The target is a GDSL-like lipase/acylhydrolase family protein from Micrococcales: MRIAETVGAPRVVLSSIPPLDDAPELATELNSYLEDLAGEQGWEWVDAAAGLRDGERFAPGMASDGVHPTQEGARVIGEAVREAVSG

The starting design is a 91-residue minibinder: DEAIEAAKLAFEIALEGLSSSKKAKAVPVDVEEAYEKKGDLEKAKKALKKAIEKALKEAESKSLEELKKAFEEAVKKGKFGGFFVGIYVID

Predicted complex (target, then binder):
Amino acid sequence: MRIAETVGAPRVVLSSIPPLDDAPELATELNSYLEDLAGEQGWEWVDAAAGLRDGERFAPGMASDGVHPTQEGARVIGEAVREAVSG
Amino acid sequence: DEAIEAAKLAFEIALEGLSSSKKAKAVPVDVEEAYEKKGDLEKAKKALKKAIEKALKEAESKSLEELKKAFEEAVKKGKFGGFFVGIYVID
């Protein structure tokens, strides 16, 4: 059985992963892979982490430790996903 | 603890977009194993794909409340920001 059936399949929305300041290229490559996977599967893709980034790393205020989003970063993610799924 | 509260905030806000569908679910994807493979991109991709497959199976078998509890436990144990990766299944 495929990951998702084409007829009657549920709507799937895949969101991006946040940056990792110690391995920013890895997070970028994994997000590229996830976006490609979503396209192959017919899933929607939302780059929820876009507002968290300055380049490939966390923008100021978005994470306290280069790994975990702050409350502000979490709100950015939640709002992006909320918008994407409410349509 | 602050990371846990941030994760809960993200999911609470995202779930507001799902409130019109009683069949919709939010399922976090655990990225810990993928990030542990950061020296080998192909192994990281495989680990991430397996995590996605696991998340989809959980979305089929678990209630939203069970998924929320599993998410909170994963965030407590998580080392990376994996709690912000989600599959949102809307039936």
């Amino acid at each position: 059985m495929r990951i998702a059936e084409t007829v009657g399949a549920p709507r799937v929305v895949l969101s991006s992963i946040p940056p990792l300041d110690d391995a920013p290229e890895l997070a970028t490559e994994l997000n590229s892979y996830l976006e490609d996977l979503a396209g192959e599967q017919g899933w929607e893709w939302v780059d929820a982490a876009a507002g968290l980034r300055d380049g490939e790393r966390f923008a100021p205020g978005m994470a306290s430790d280069g790994v975990h989003p702050t409350q502000e970063g979490a709100r950015v993610i939640g709002e992006a996903v909320r918008e994407a799924v409410s349509g | 603890d602050e990371a846990i509260e941030a994760a809960k905030l993200a999911f609470e806000i995202a779930l507001e977009g799902l409130s019109s569908s009683k069949k919709a679910k939010a399922v976090p994807v655990d990225v810990e194993e993928a990030y542990e493979k950061k020296g080998d991109l192909e192994k990281a991709k495989k680990a991430l794909k397996k995590a996605i497959e696991k998340a989809l199976k959980e979305a089929e078998s678990k209630s939203l409340e069970e998924l929320k509890k599993a998410f909170e436990e994963a965030v407590k144990k998580g080392k990376f920001g994996g709690f912000f990766v989600g599959i949102y299944v809307i039936d």

The site has three main parts. Binder helix 1 lies along the target helix spanning Gln71 to Val85. Binder helix 3 covers target Leu30, Tyr33, Leu34 and Trp43. Between them, binder strand 2 makes backbone hydrogen bonds with target Arg11, Val13 and Ser15. All structures and binding effects here are computed, not measured.

## Variant 1: position 48

With p.Leu48Ile introduced, predicted affinity holds about level with the parent, meaning the best design so far. Leucine contacts target Leu30 and Leu34; isoleucine keeps Leu34 and trades Leu30 for Tyr33. This hydrophobic patch seems to accept either shape, and leucine stays.

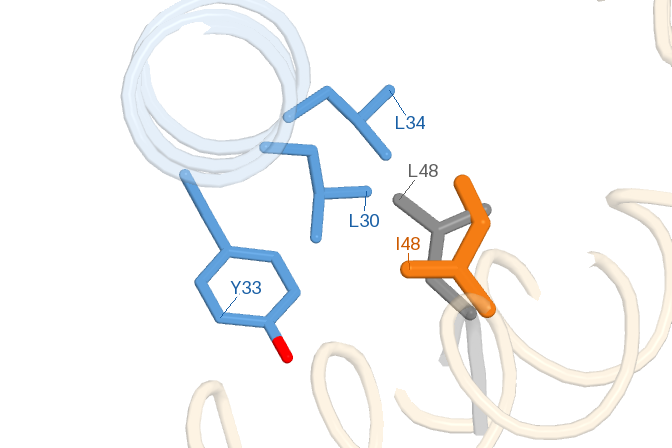
p.Leu48Ile, with the old side chain gray, the new one orange, and target Leu30, Tyr33 and Leu34 blue. In every panel, a dashed line is a polar contact in that particular model; only those that persist from model to model count as bonds in the text.

## Variant 2: position 18

The computed binding outlook for p.Leu18Ile is likely neutral. Both isomers rest against target Val85 from helix 1, so moving the branch probably changes little. The mutation is not kept.

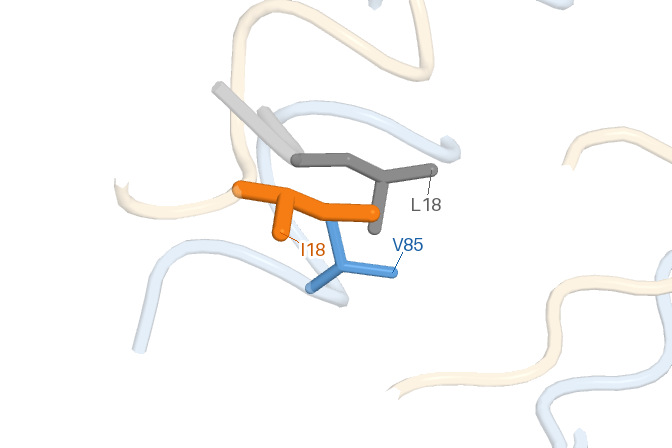
p.Leu18Ile beside target Val85.

## Variant 3: position 18

Relative to the parent, p.Leu18Tyr makes the modelled interaction neither stronger nor weaker. Tyrosine still contacts target Val85, adds a hydrogen bond to its backbone and reaches Ser86. Binder Glu16 loses its packing against target Arg82, which may offset those gains. The parent is unchanged.

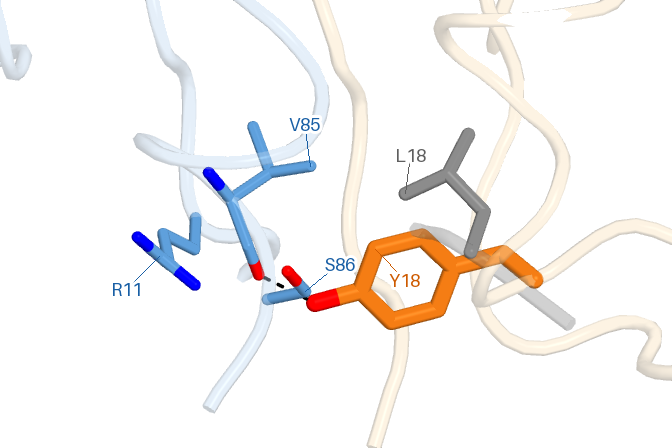
p.Leu18Tyr with target Arg11, Val85 and Ser86.

## Variant 4: positions 18 and 90

With p.Leu18Phe/p.Ile90Phe, the binder is predicted to bind about as tightly. The rings inherit the old contacts with target Val85 and Arg11, respectively, including the backbone bond to Arg11, while binder Leu56 picks up target Val12. Extra bulk seems to buy nothing, and neither mutation is kept.

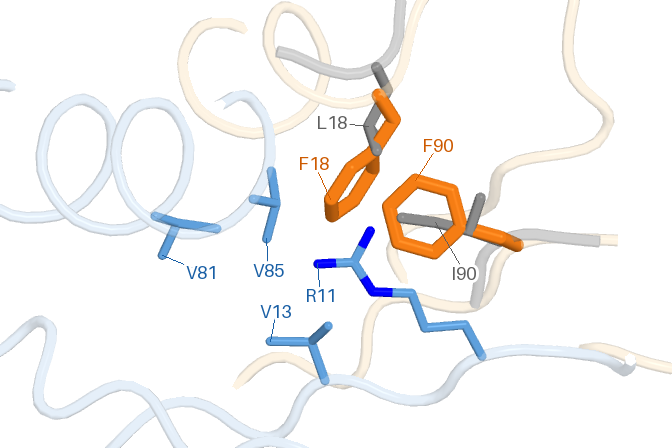
p.Leu18Phe/p.Ile90Phe with target Arg11, Val13, Val81 and Val85.

## Variant 5: position 90

With p.Ile90Phe alone, predicted affinity holds steady. Phenylalanine still leans on target Arg11, but here the backbone hydrogen bond is absent, and binder Leu56 gains target Ile3. This end of the strand apparently has some play. Isoleucine remains.

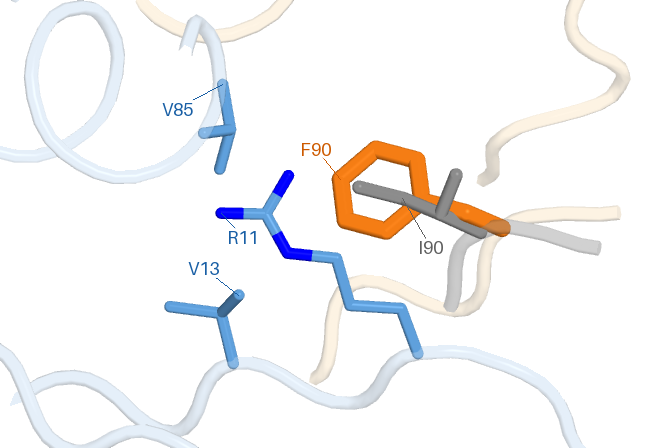
p.Ile90Phe with target Arg11, Val13 and Val85.

## Variant 6: positions 10 and 84

For p.Ala10Ser/p.Phe84Leu, the predicted effect on binding is likely neutral. Serine keeps alanine's contacts with target Ala74 and Ile77. Leucine gives up the ring's packing against target Pro18, Pro69, Ala74 and Ile77, and merely grazes Ser15. The contacts do not explain why this costs so little. The parent stands.

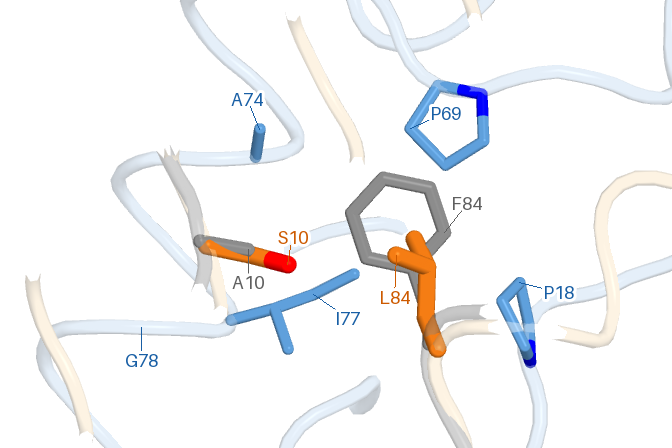
p.Ala10Ser/p.Phe84Leu with target Pro18, Pro69, Ala74 and Ile77.

## Variant 7: positions 89 and 90

Relative to the parent, p.Val89Glu/p.Ile90Glu makes the computed interaction weaker. Valine's contact with target Pro10 disappears, as do isoleucine's packing and backbone bond with target Arg11. Neither glutamate finds a stable partner, even that arginine. Adjacent carboxylates probably prefer solvent and loosen the strand end. Both are dropped.

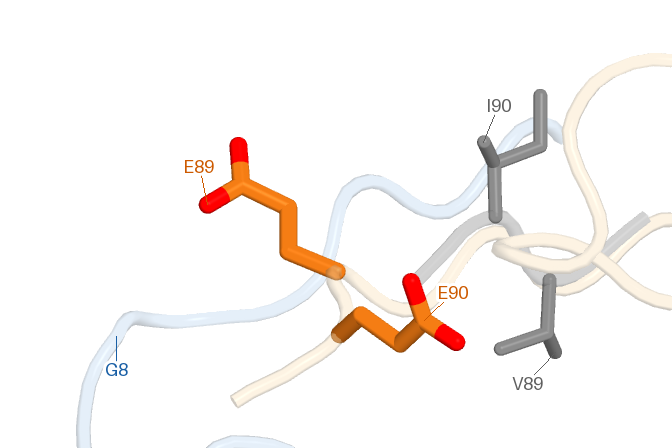
p.Val89Glu/p.Ile90Glu near target Gly8, with the old binder laid onto the new pose.

## Variant 8: position 10

With p.Ala10Gln, the binder is expected to bind more tightly. Its partners remain target Ala74 and Ile77, so no new partner explains the gain. Glutamine's longer side chain may cover them more fully while leaving its amide solvated. This variant becomes the parent.

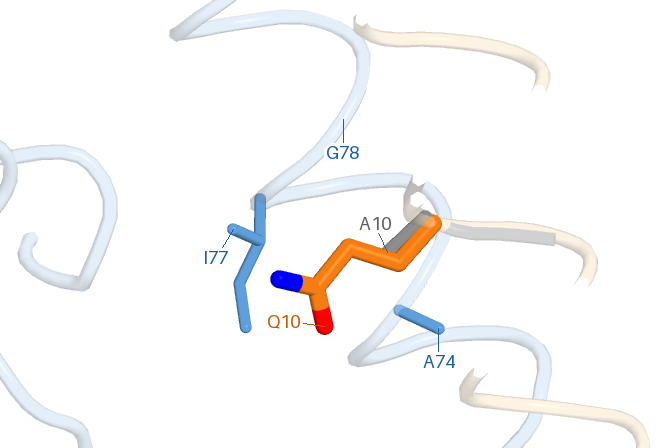
p.Ala10Gln against target Ala74, Ile77 and Gly78.

## Variant 9: positions 75 and 85

With p.Val75Leu/p.Val85Ile introduced, predicted affinity rises. In the parent, binder Val85 only brushes target Ser15; isoleucine, one carbon larger, nestles against target Ile17 and Leu34. Binder Leu9 and Phe80 lose target Arg75 and Leu20, respectively. Position 75, in helix 4, has no lasting target contact either way, so the new hydrophobic packing is a plausible cause, though untested alone. Both mutations carry forward.

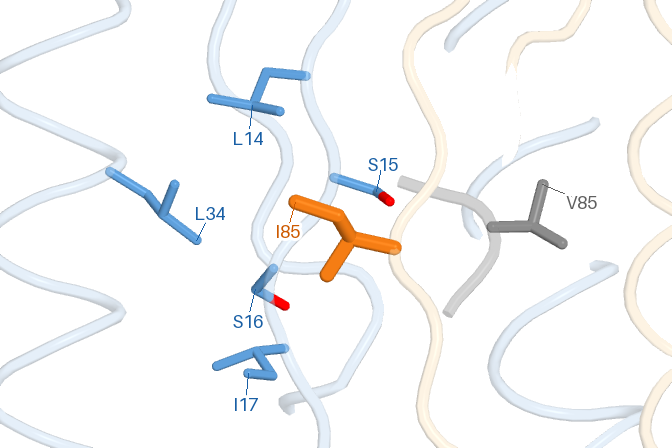
p.Val85Ile with target Leu14, Ser15, Ile17 and Leu34.

## Variant 10: positions 87 and 88

The computed binding outlook for p.Ile87Lys/p.Tyr88Val is strongly negative. Isoleucine's packing against target Leu14 gives way to a lysine beside the like charge of target Arg11. Valine loses tyrosine's backbone bond to target Val13 and its contacts with target Val81 and Val85, scarcely reaching Pro10. The pose shifts, and contacts with target Ile17, Val67 and His68 are lost too, suggesting that the mid-strand anchors the binder. Neither mutation is kept.

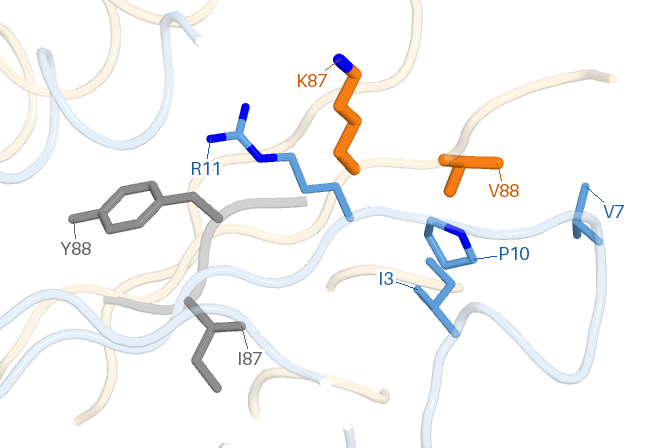
p.Ile87Lys/p.Tyr88Val near target Pro10 and Arg11, with the old binder laid onto the new pose.

## Variant 11: positions 18 and 88

Relative to the parent, p.Leu18Val/p.Tyr88Phe weakens the predicted interaction. Valine still meets target Val85, and phenylalanine keeps tyrosine's contacts while adding packing against target Val13, so the contacts offer no clear explanation. The shorter side chain at 18 or the missing hydroxyl at 88 could be responsible. The parent stays.

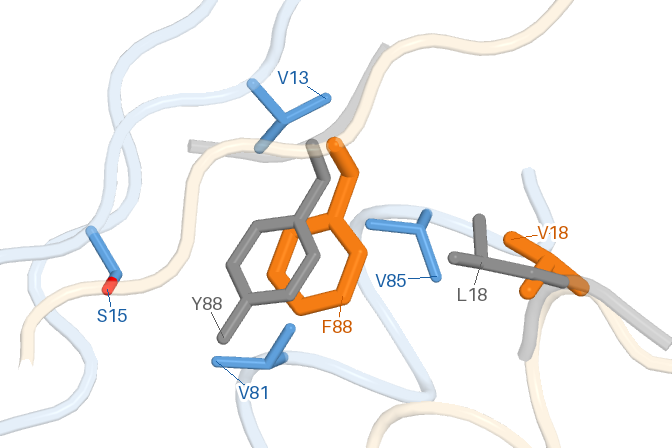
p.Leu18Val/p.Tyr88Phe with target Val13, Val81 and Val85.

## Variant 12: position 13

With p.Ile13Glu, the binder is predicted to bind far less tightly. Isoleucine, in helix 1, spans target Arg75, Gly78, Glu79 and Arg82. Glutamate keeps the Gly78 contact and forms a salt bridge with Arg82, but sits near the negative Glu79. Binder Glu16 and Val89 also lose packing against target Arg82 and Pro10, respectively. Repulsion and lost nonpolar cover probably outweigh the ion pair, and isoleucine stays.

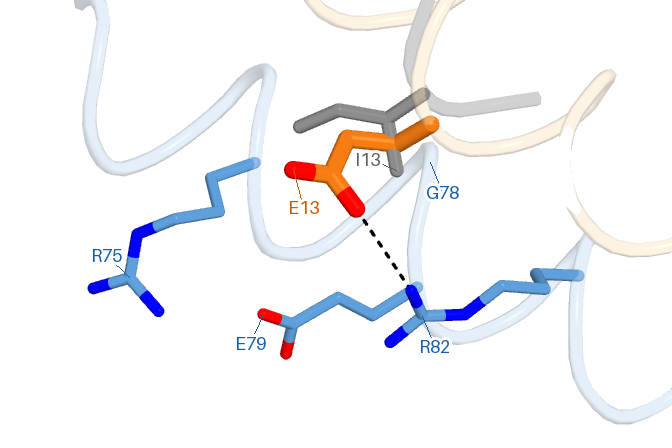
p.Ile13Glu among target Arg75, Gly78, Glu79 and Arg82.

## Variant 13: positions 85 and 87

With p.Ile85Pro/p.Ile87Leu introduced, modelled affinity falls. Proline abandons target Ile17 and Leu34, and leucine only skims target Val12 to Leu14. Binder Gly86 loses a hydrogen bond to target Ser15, and Tyr88 loses target Val85, although binder Phe84 gains target Ser15 to Ile17. Proline's constrained backbone may distort the strand, but its share is not isolated. Both are discarded.

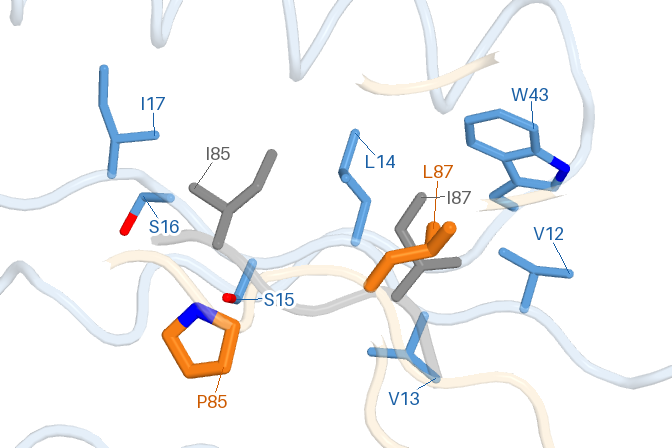
p.Ile85Pro/p.Ile87Leu along target Val12 to Ile17, with Trp43.

## Variant 14: position 85

For p.Ile85Met, the predicted binding outlook is likely negative. Methionine keeps target Ile17 and Leu34 and adds Leu14, yet binder Tyr88 loses target Val85. A flexible side chain may brace the strand less well than β-branched isoleucine, which is retained.

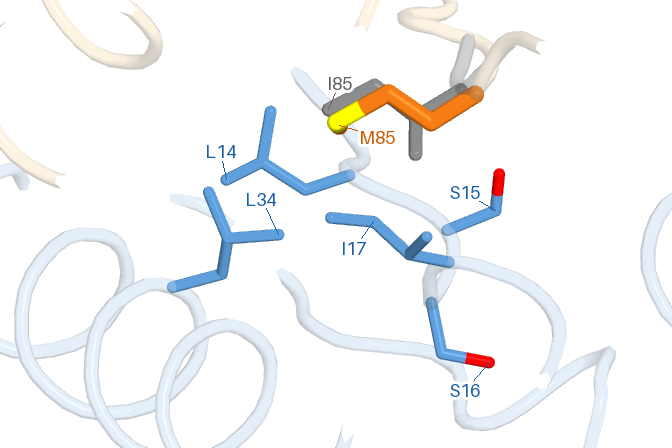
p.Ile85Met with target Leu14, Ile17 and Leu34.

## Variant 15: positions 10 and 88

Relative to the parent, p.Gln10His/p.Tyr88Met makes the computed interaction much weaker. Histidine keeps target Ala74 and Ile77; methionine keeps tyrosine's contacts and adds packing against target Val13. Binder Ile85 loses target Leu34, while contacts appear with target Arg75 and Ala27. This hardly explains so large a drop, though a rigid imidazole or the loss of tyrosine's broad ring might worsen the fit. Neither is adopted.

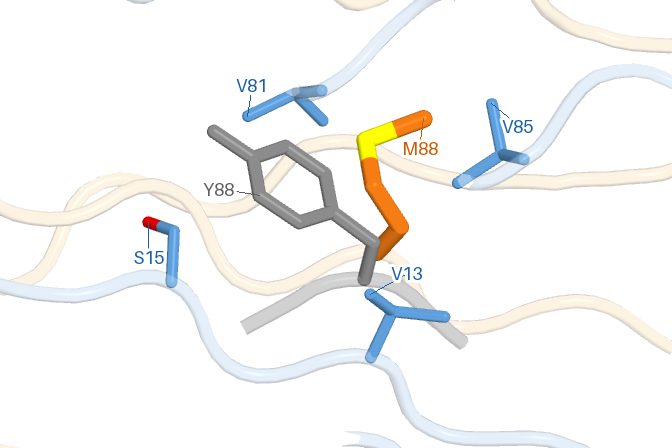
p.Tyr88Met with target Val13, Val81 and Val85.

## Variant 16: positions 5 and 56

With p.Glu5Lys/p.Leu56Phe, the binder is expected to bind less tightly. Position 5 only grazes target Gln71 with either charge. Phenylalanine keeps target Trp43 and adds Ile3, and binder Tyr35 gains target Ala27. The added contacts leave the loss unexplained; charge reversal in helix 1 or crowding at helix 3 could contribute. The parent stands.

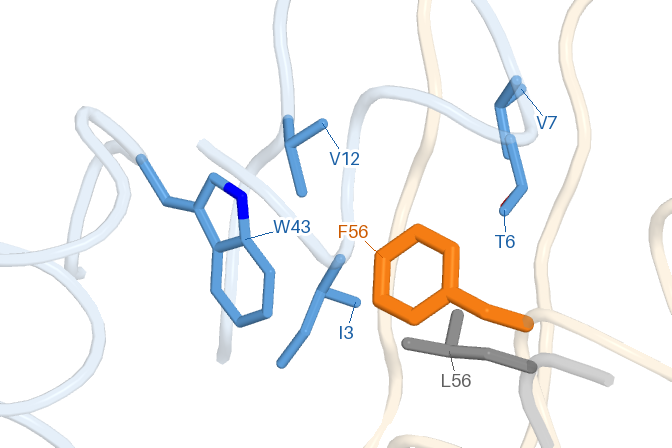
p.Leu56Phe with target Ile3, Val12 and Trp43.

## Variant 17: positions 70 and 89

With p.Ala70Glu/p.Val89Ile introduced, predicted affinity rises. Neither residue at 70 engages the target steadily, and isoleucine keeps target Pro10 while losing valine's contact with Val12, so the gain is not evident from contacts. Isoleucine may fit the proline ring better, or glutamate may suit helix 4. Both enter the parent.

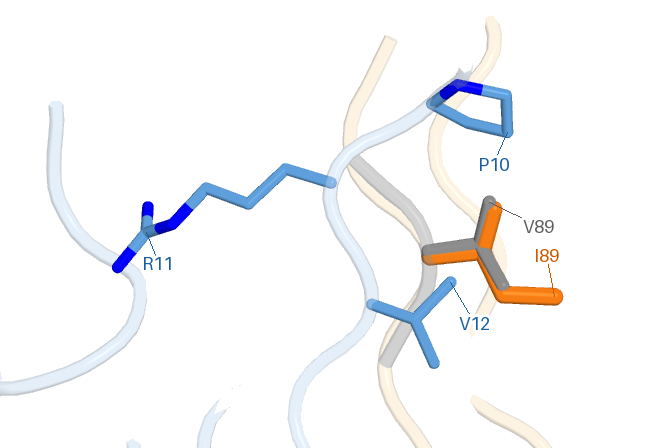
p.Val89Ile beside target Pro10, Arg11 and Val12.

## Variant 18: positions 52 and 87

The modelled binding outlook for p.Ile52Val/p.Ile87Leu is likely negative. Valine still reaches target Trp43 from helix 3, leucine leaves target Leu14 for Val12 and Trp43, and binder Tyr88 adds packing against target Val13. As in variant 13, leucine accompanies a poorer hold on Leu14, although it is never tested alone. Neither mutation is kept.

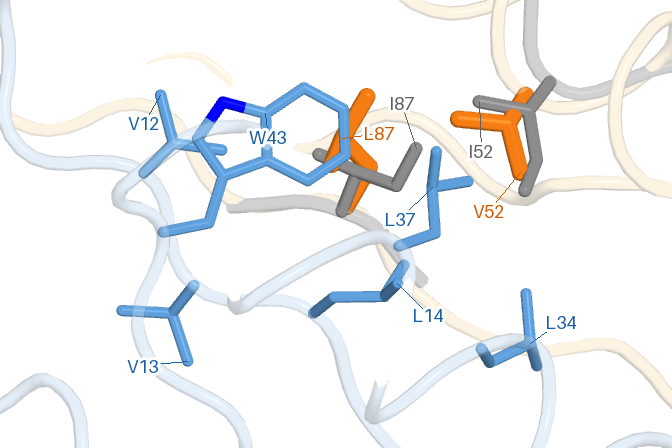
p.Ile52Val/p.Ile87Leu with target Val12, Leu14 and Trp43.

## What this target wants

The best design is variant 17, carrying p.Ala10Gln/p.Ala70Glu/p.Val75Leu/p.Val85Ile/p.Val89Ile: DEAIEAAKLQFEIALEGLSSSKKAKAVPVDVEEAYEKKGDLEKAKKALKKAIEKALKEAESKSLEELKKEFEEALKKGKFGGFFIGIYIID

It is predicted to bind far better than the starting design, and its interface is modelled with confidence.

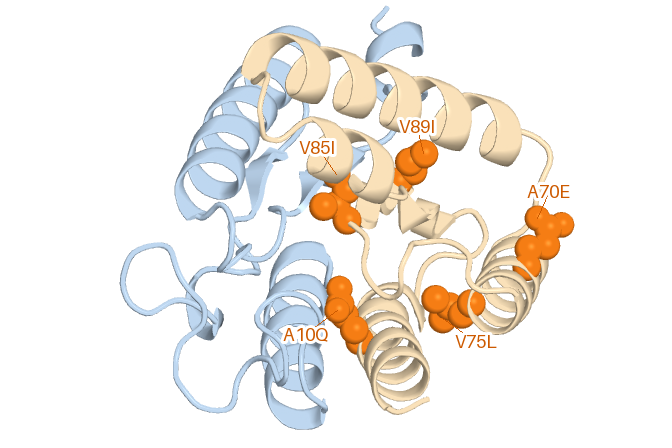
The final complex, with the target pale blue, the binder pale orange and side chains that differ from the start as orange spheres.

The predictions favor a hydrophobic binder strand paired with target Arg11 to Ser15 through the backbones of Gly86, Tyr88 and Ile90. The best combination has isoleucine at 85 against target Ile17 and Leu34, at 87 against target Leu14 and at 89 against target Pro10, with Tyr88 covering target Val81 and Val85. Much of this evidence comes from paired mutations, including the gains that bring in binder Glu70 and Leu75.

On helix 1, they favor glutamine at 10, the only gain traced to a single mutation, and nonpolar isoleucine at 13. Helix 3 retains aliphatic side chains at 48, 52 and 56 over target Leu30, Leu34 and Trp43. Binder positions 18 and 90 tolerate aromatic rings without predicted benefit.

The models argue against an acid at 13, charged substitutions along the strand, proline or methionine at 85, and combinations that replace Ile87 or Tyr88. Extra contacts alone are a poor guide, since several variants gain them while predicted binding stays level or falls.